The target is a PABC domain-containing protein from Brassiceae.

Target sequence: MPPPPVAVYRSDDFLARTAFFLRFPVAALTEALENRTPSEQRTLIGETLYPLVELLQPLFAPKITGMLLELPRTQIFRCIESPEVLKEKVNEAIDVLVDWYPQQMKLNEHEAKEFRAAMLLSKL

Starting minibinder sequence: MSESTRERFERYLEKSKREDGEAFFVEVMVDLLRVMARGGASREELASLAARLLRSLPEMLRQ

Every structure and binding outcome here comes from computation rather than experiment.

What happens when the binder takes F9I, M36F and S56L together? The variant is predicted to bind worse than the starting design, which stays the parent until something improves on it. In the binder's first helix, Phe9 lies against target Met67, Leu68, Leu71, Glu92, Ala93 and Val96; the smaller isoleucine loses Leu68, Leu71 and Glu92. Binder Phe36 adds target Glu111, while Leu56 makes no lasting contact. Thinner packing at position 9 is a plausible cause.

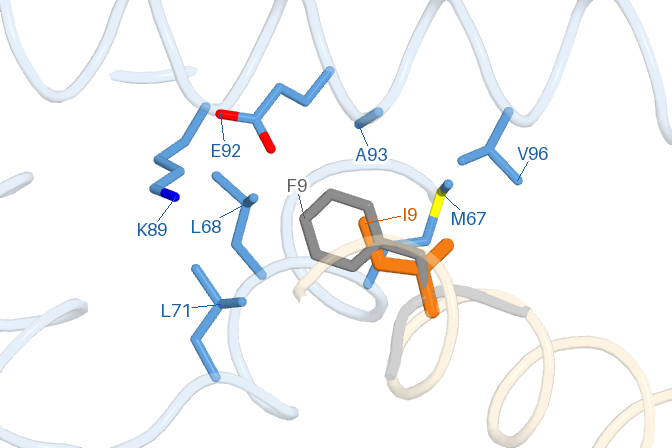
F9I beside target Met67, Leu68, Leu71 and Val96, with the old side chain gray, the new one orange and target residues blue. Dashes in these pictures mark polar contacts in a single prediction; some don't hold up in repeat predictions, and the text doesn't count them.

What does M36F do alone? Predicted binding is essentially unchanged. On the second helix, the ring keeps methionine's contacts with target Glu114 and Phe115 and reaches Glu111, which binder Leu49 no longer touches. This suggests that the previous loss involves F9I or S56L.

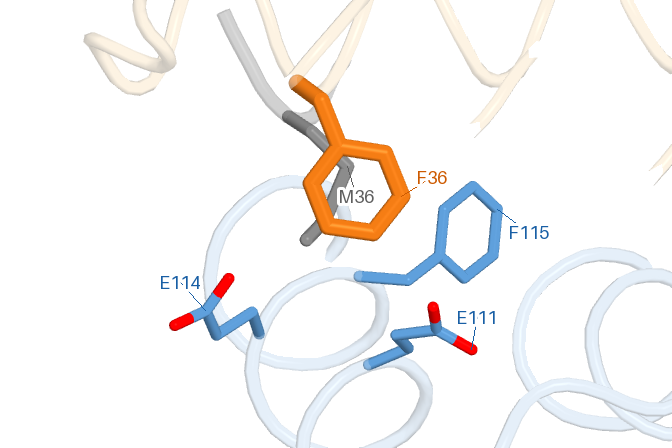
M36F with target Glu111, Glu114 and Phe115.

How does T5V, in the first helix, fare? It is predicted to be tolerated, without a gain. Valine resembles threonine in shape and still rests on target Leu71 and Glu92, but has no hydroxyl to hydrogen-bond with Lys89. That bond may be dispensable, or offset by a new salt bridge between binder Arg11 and target Glu70.

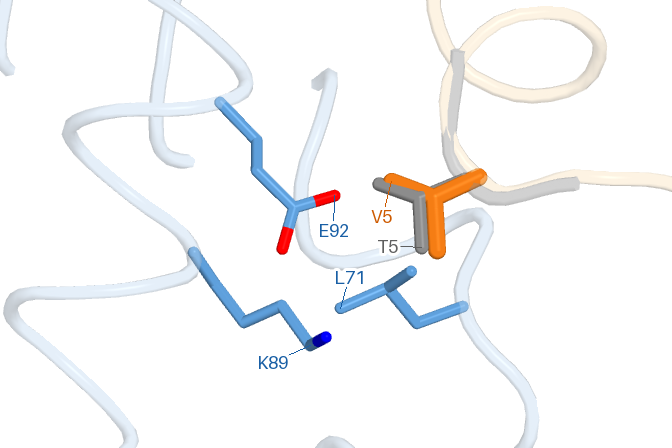
T5V near target Leu71, Lys89 and Glu92.

What comes of adding a carbon to the second helix with V28I? The variant is predicted to bind about as well as the parent. Isoleucine retains target Tyr101 and Met105 and extends to Trp100, while binder Leu13 loses target Lys63. There seems to be room for the extra bulk, but little reward.

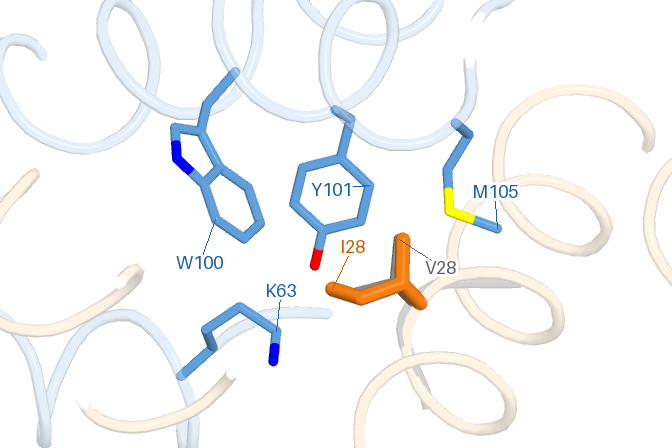
V28I among target Trp100, Tyr101 and Met105.

What if E14M removes a charge from the first helix? Predicted binding stays level. The parent's glutamate leans on target Trp100, whereas methionine only grazes it, so the more hydrophobic side chain apparently finds no useful new packing.

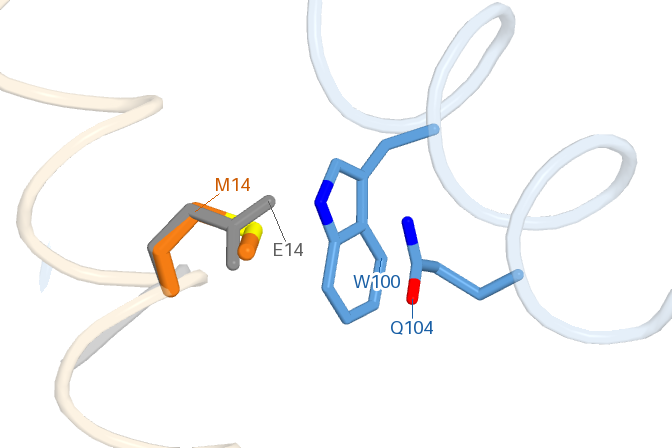
E14M alongside target Trp100 and Gln104.

How does the complex respond to L53R in the third helix? This mutation is predicted to destabilize it. Leucine sits against target Met105. Arginine keeps that contact, hydrogen-bonds to the Met105 backbone, touches target Leu107 and forms a salt bridge with Glu111. These additions do not explain the loss; perhaps partly burying a charge among hydrophobic residues costs more than they return.

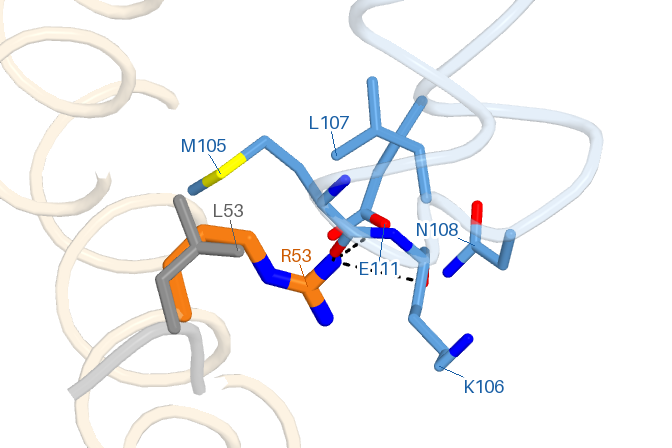
L53R with target Met105, Leu107 and Glu111.

What about M60V, near the binder's C-terminus? It is predicted to be tolerated. Methionine reaches target Met105, while the shorter valine merely brushes Gln104 and Met105, suggesting that this contact contributes little.

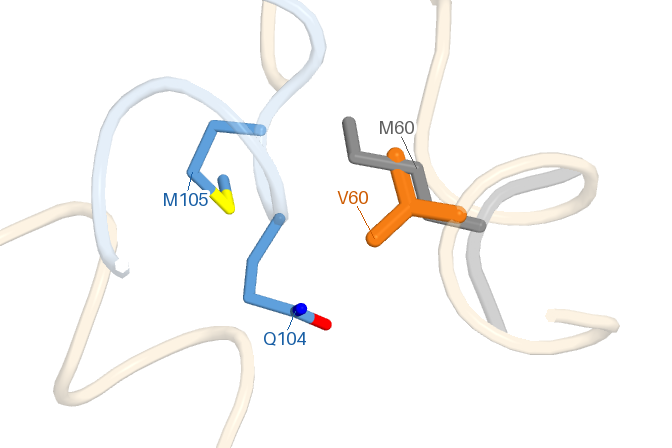
M60V near target Gln104 and Met105.

Does K17N, in the first helix, make a difference? Predicted binding is about the same. Asparagine preserves lysine's hydrogen bond to target Gln104, so a neutral polar group seems to serve as well as a charged one here.

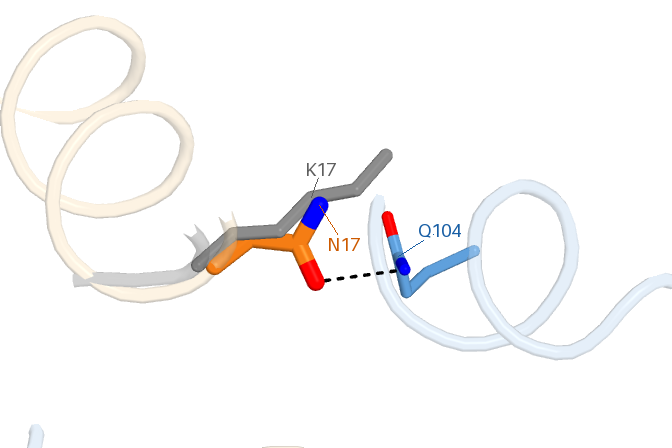
K17N and target Gln104.

What follows when F24L replaces a ring in the second helix? The variant is predicted to bind much like the parent. Leucine takes over phenylalanine's contact with target Trp100, which binder Val28 now touches too. Aromatic character appears unnecessary at this position.

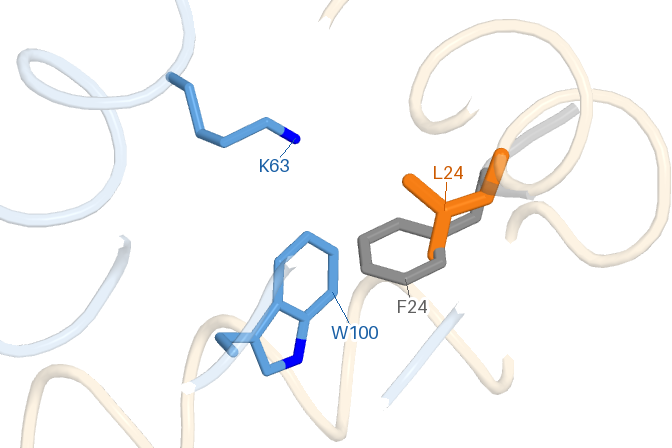
F24L beside target Lys63 and Trp100.

And V35I, farther along that helix? Predicted binding is effectively unchanged. Valine already meets a hydrophobic patch of target Phe60, Phe115, Ala118 and Met119. Isoleucine keeps these and adds Leu59, but the patch may be adequately covered already. None of the mutations so far is carried forward.

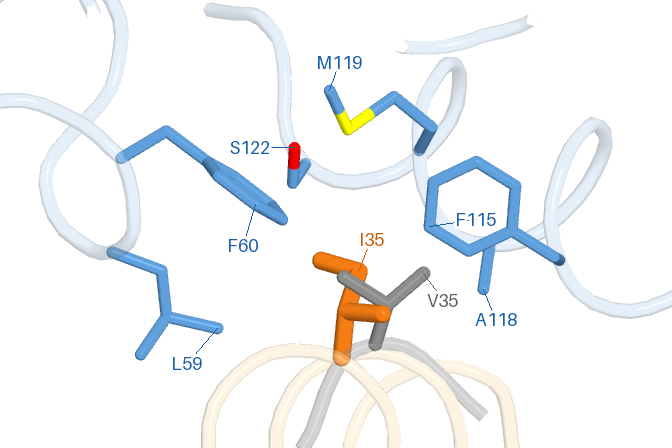
V35I among target Leu59, Phe60, Phe115, Ala118 and Met119.

How do T5I, L13Y and E14R work together in the first helix? They are predicted to be damaging. Ile5 loses target Leu71 and the hydrogen bond to Lys89. Tyr13 keeps target Lys63 and Trp100 but gives up Met67 and Leu97, and Arg14 leaves Trp100. Binder Phe9 also loses some packing. The larger, more polar tyrosine may unseat the helix, although no mutation can be singled out.

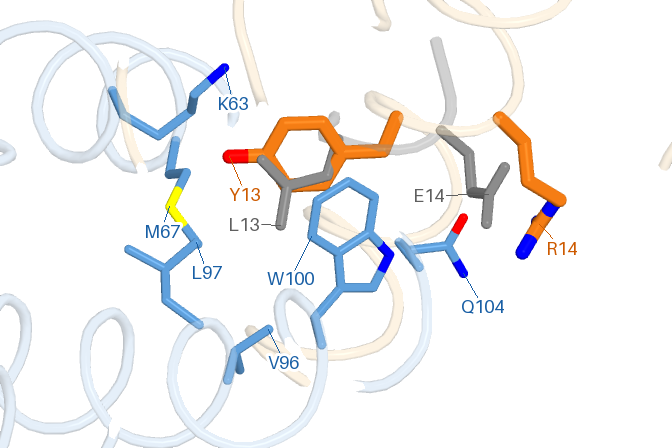
L13Y and E14R with target Lys63, Met67, Leu97 and Trp100.

What results from combining F9N, K17N and L32A? Predicted binding is greatly reduced, and the binder cannot be placed reliably on the target. In the parent, Phe9 covers the patch around target Met67, while Leu32 meets target Tyr101, Met105, Leu107 and Phe115. Since K17N alone is tolerated, stripping hydrophobic bulk from both sites is the likelier cause.

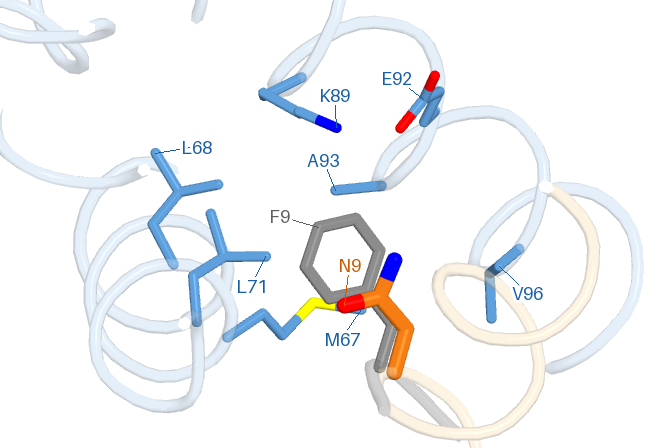
F9N shown with target Met67, Leu68, Leu71 and Val96.

Where do R6S, F9M and F24P lead? This variant is predicted to bind worse. Ser6 loses arginine's salt bridge to target Asp99, Met9 misses target Leu68 and Leu71, and Pro24 no longer holds target Trp100. Proline also lacks the backbone hydrogen-bond donor that helices use. Any of these changes could contribute.

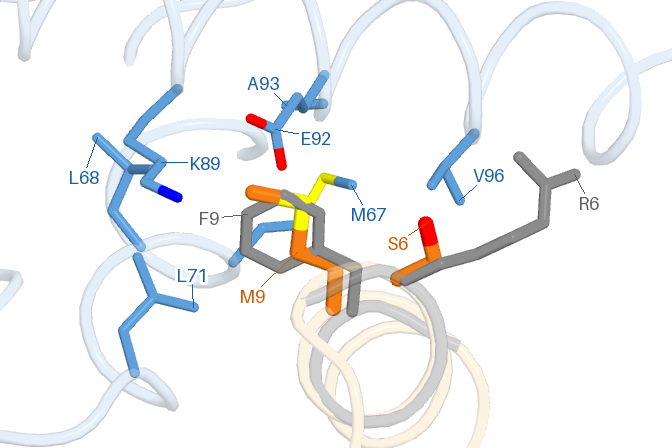
F9M and R6S near target Met67, Leu68, Leu71 and Val96.

What is the effect of R8G, Y12F and K15R, all in the first helix? Predicted binding is improved, and this variant becomes the parent. Gly8 gives up arginine's packing against target Glu70, Leu71 and Pro72 almost entirely, along with its hydrogen bond to the Glu70 backbone. Phe12 sheds a hydroxyl but stays on target Gly66, Met67 and Glu70. Where Lys15 had no lasting partner, Arg15 forms a salt bridge with target Glu70, though it also approaches the positive Arg42.

Elsewhere, binder Met1 settles against target Glu92 and Val96, while binder Thr5 and Arg6 lose their polar links to the target. The new salt bridge, a less polar ring or a reseated helix might each help, but their effects cannot be separated.

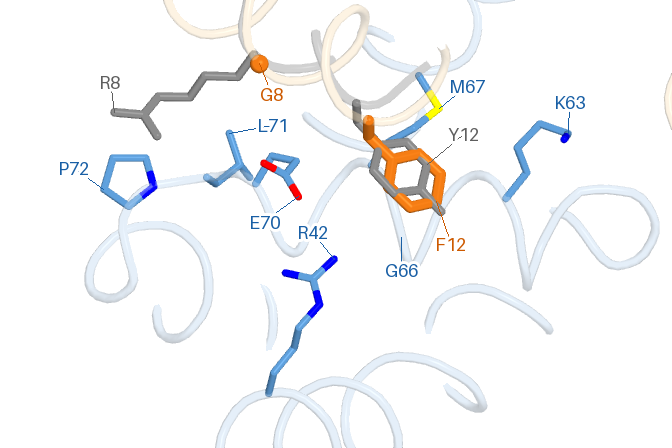
Y12F and R8G with target Gly66, Met67, Glu70, Leu71 and Pro72.

How does this parent respond to L32V in the second helix? The mutation is predicted to be advantageous and is carried forward. Valine keeps target Tyr101, Leu107 and Phe115 but releases Met105. Binder Phe25 now meets that methionine, and binder Met60 reaches target Lys106. A shorter side chain that remains hydrophobic may let its neighbors settle more snugly against the target.

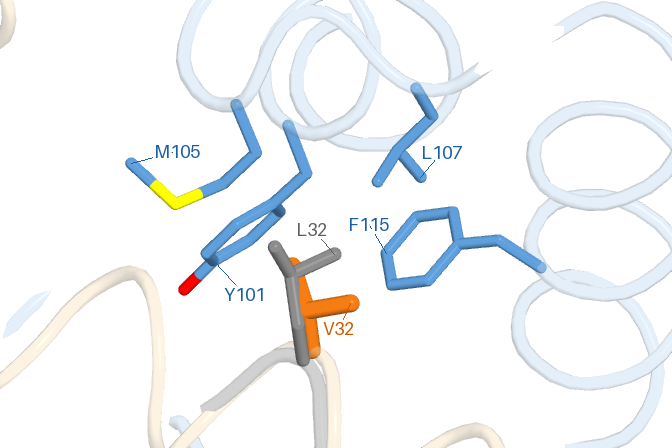
L32V among target Tyr101, Met105, Leu107 and Phe115.

What do T5L, E45R and L61V do as a set? They are predicted to be tolerated without benefit, so the parent stays. Leu5 adds target Glu92 and Ala93 to its Leu71 contact. In the third helix, Arg45 replaces a like-charge approach to target Glu114 with a salt bridge, and Val61 has no steady partner. Meanwhile, binder Phe9 trades target Leu68 and Leu71 for Leu97 and Trp100, so gains and losses may cancel.

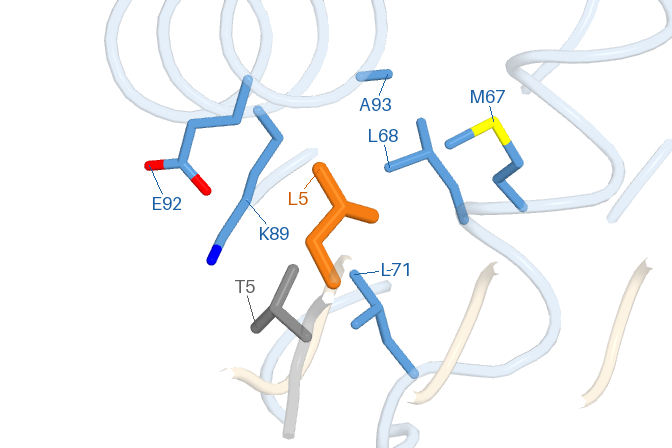
T5L beside target Leu71, Glu92 and Ala93.

What if T5L comes with F9I and L53F instead? Predicted binding is reduced. Leu5 adds target Glu92 and Phe53 adds target Leu107, but Ile9 again reaches only target Met67, Ala93 and Val96. Binder Lys17 also loses its hydrogen bond to target Gln104. The resemblance to the first variant points toward F9I, although neither isolates it.

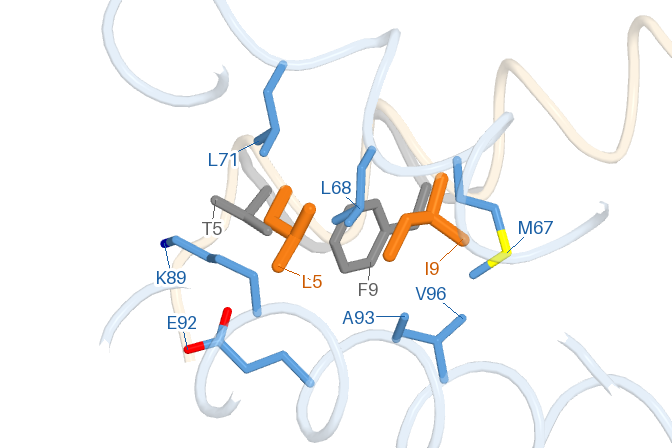
F9I and T5L with target Met67, Leu68, Leu71 and Glu92.

What does V32E do in the second helix? It is predicted to destabilize the complex severely. Valine's packing against target Tyr101, Leu107 and Phe115 disappears, and glutamate finds no stable partner. The binder shifts, its Lys17 and Phe24 leaving target Gln104 and Trp100 as its Ser16 and Glu22 engage target Lys63. The likely reason is that this hydrophobic site cannot compensate a carboxylate for losing its surrounding water.

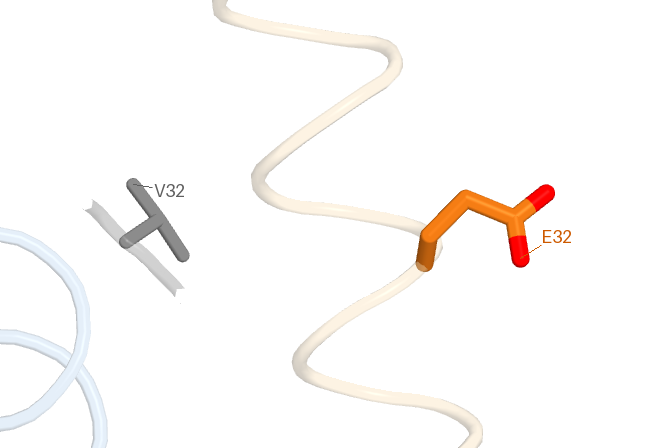
V32E, with the parent binder laid onto the variant's pose and no target residue near enough to draw.

How do F9L, F24P and F25S fare together? The variant is predicted to bind far worse, with no trustworthy bound arrangement to inspect. It removes the rings that meet the target's Met67 patch, Trp100 and Met105, respectively, and puts proline in the second helix. Lost packing and a disturbed helix are both plausible causes.

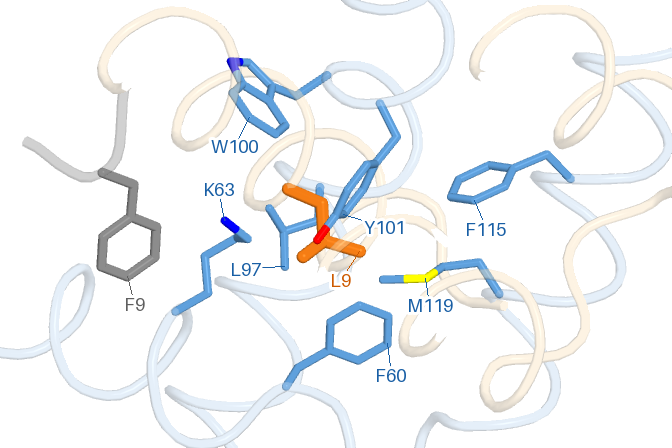
F9L, with the variant laid onto the parent's pose and target residues including Phe60, Leu97, Trp100 and Tyr101.

The best design overall carries R8G, Y12F, K15R and L32V, and is predicted to bind far better than the starting minibinder.

Final sequence: MSESTREGFERFLERSKREDGEAFFVEVMVDVLRVMARGGASREELASLAARLLRSLPEMLRQ

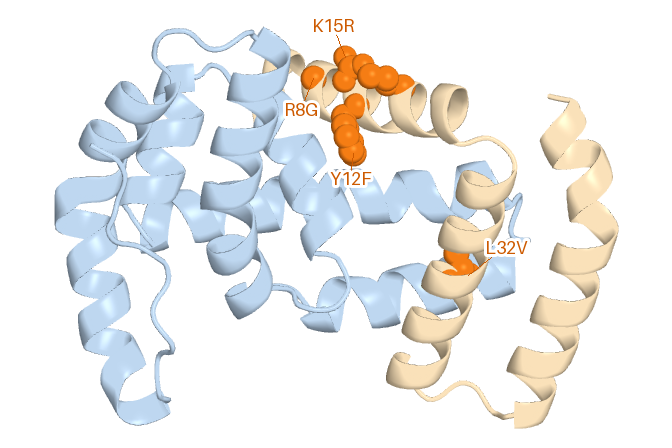
The final complex, with the target pale blue, the binder pale orange and side chains that differ from the start as orange spheres.

For this target, the predictions favor well-fitted hydrophobic side chains along the binder's first two helices. In the first, they favor Phe9 against target Met67, Leu68, Leu71 and Val96, and Leu13 against target Leu97 and Trp100. Every variant replacing either is predicted to bind worse, though always with other mutations present. Gly8, Phe12 and Arg15 are favored as a group near target Glu70.

In the second helix, the clearest preference is for a compact hydrophobic residue at position 32, with valine ahead of leucine against target Tyr101, Leu107 and Phe115. Positions 28 and 35 accept valine or isoleucine, and position 24 accepts phenylalanine or leucine. In the third helix, leucine is preferred to arginine at position 53, beside target Met105. Binder positions 5, 14, 17, 36 and 60 each allow some variation.

The predictions argue against glutamate at 32, arginine at 53 and removing several large hydrophobic side chains at once, and cast suspicion on proline at 24. Added contacts alone do not ensure better predicted binding: the size and polarity of each side chain need to suit the surface it meets.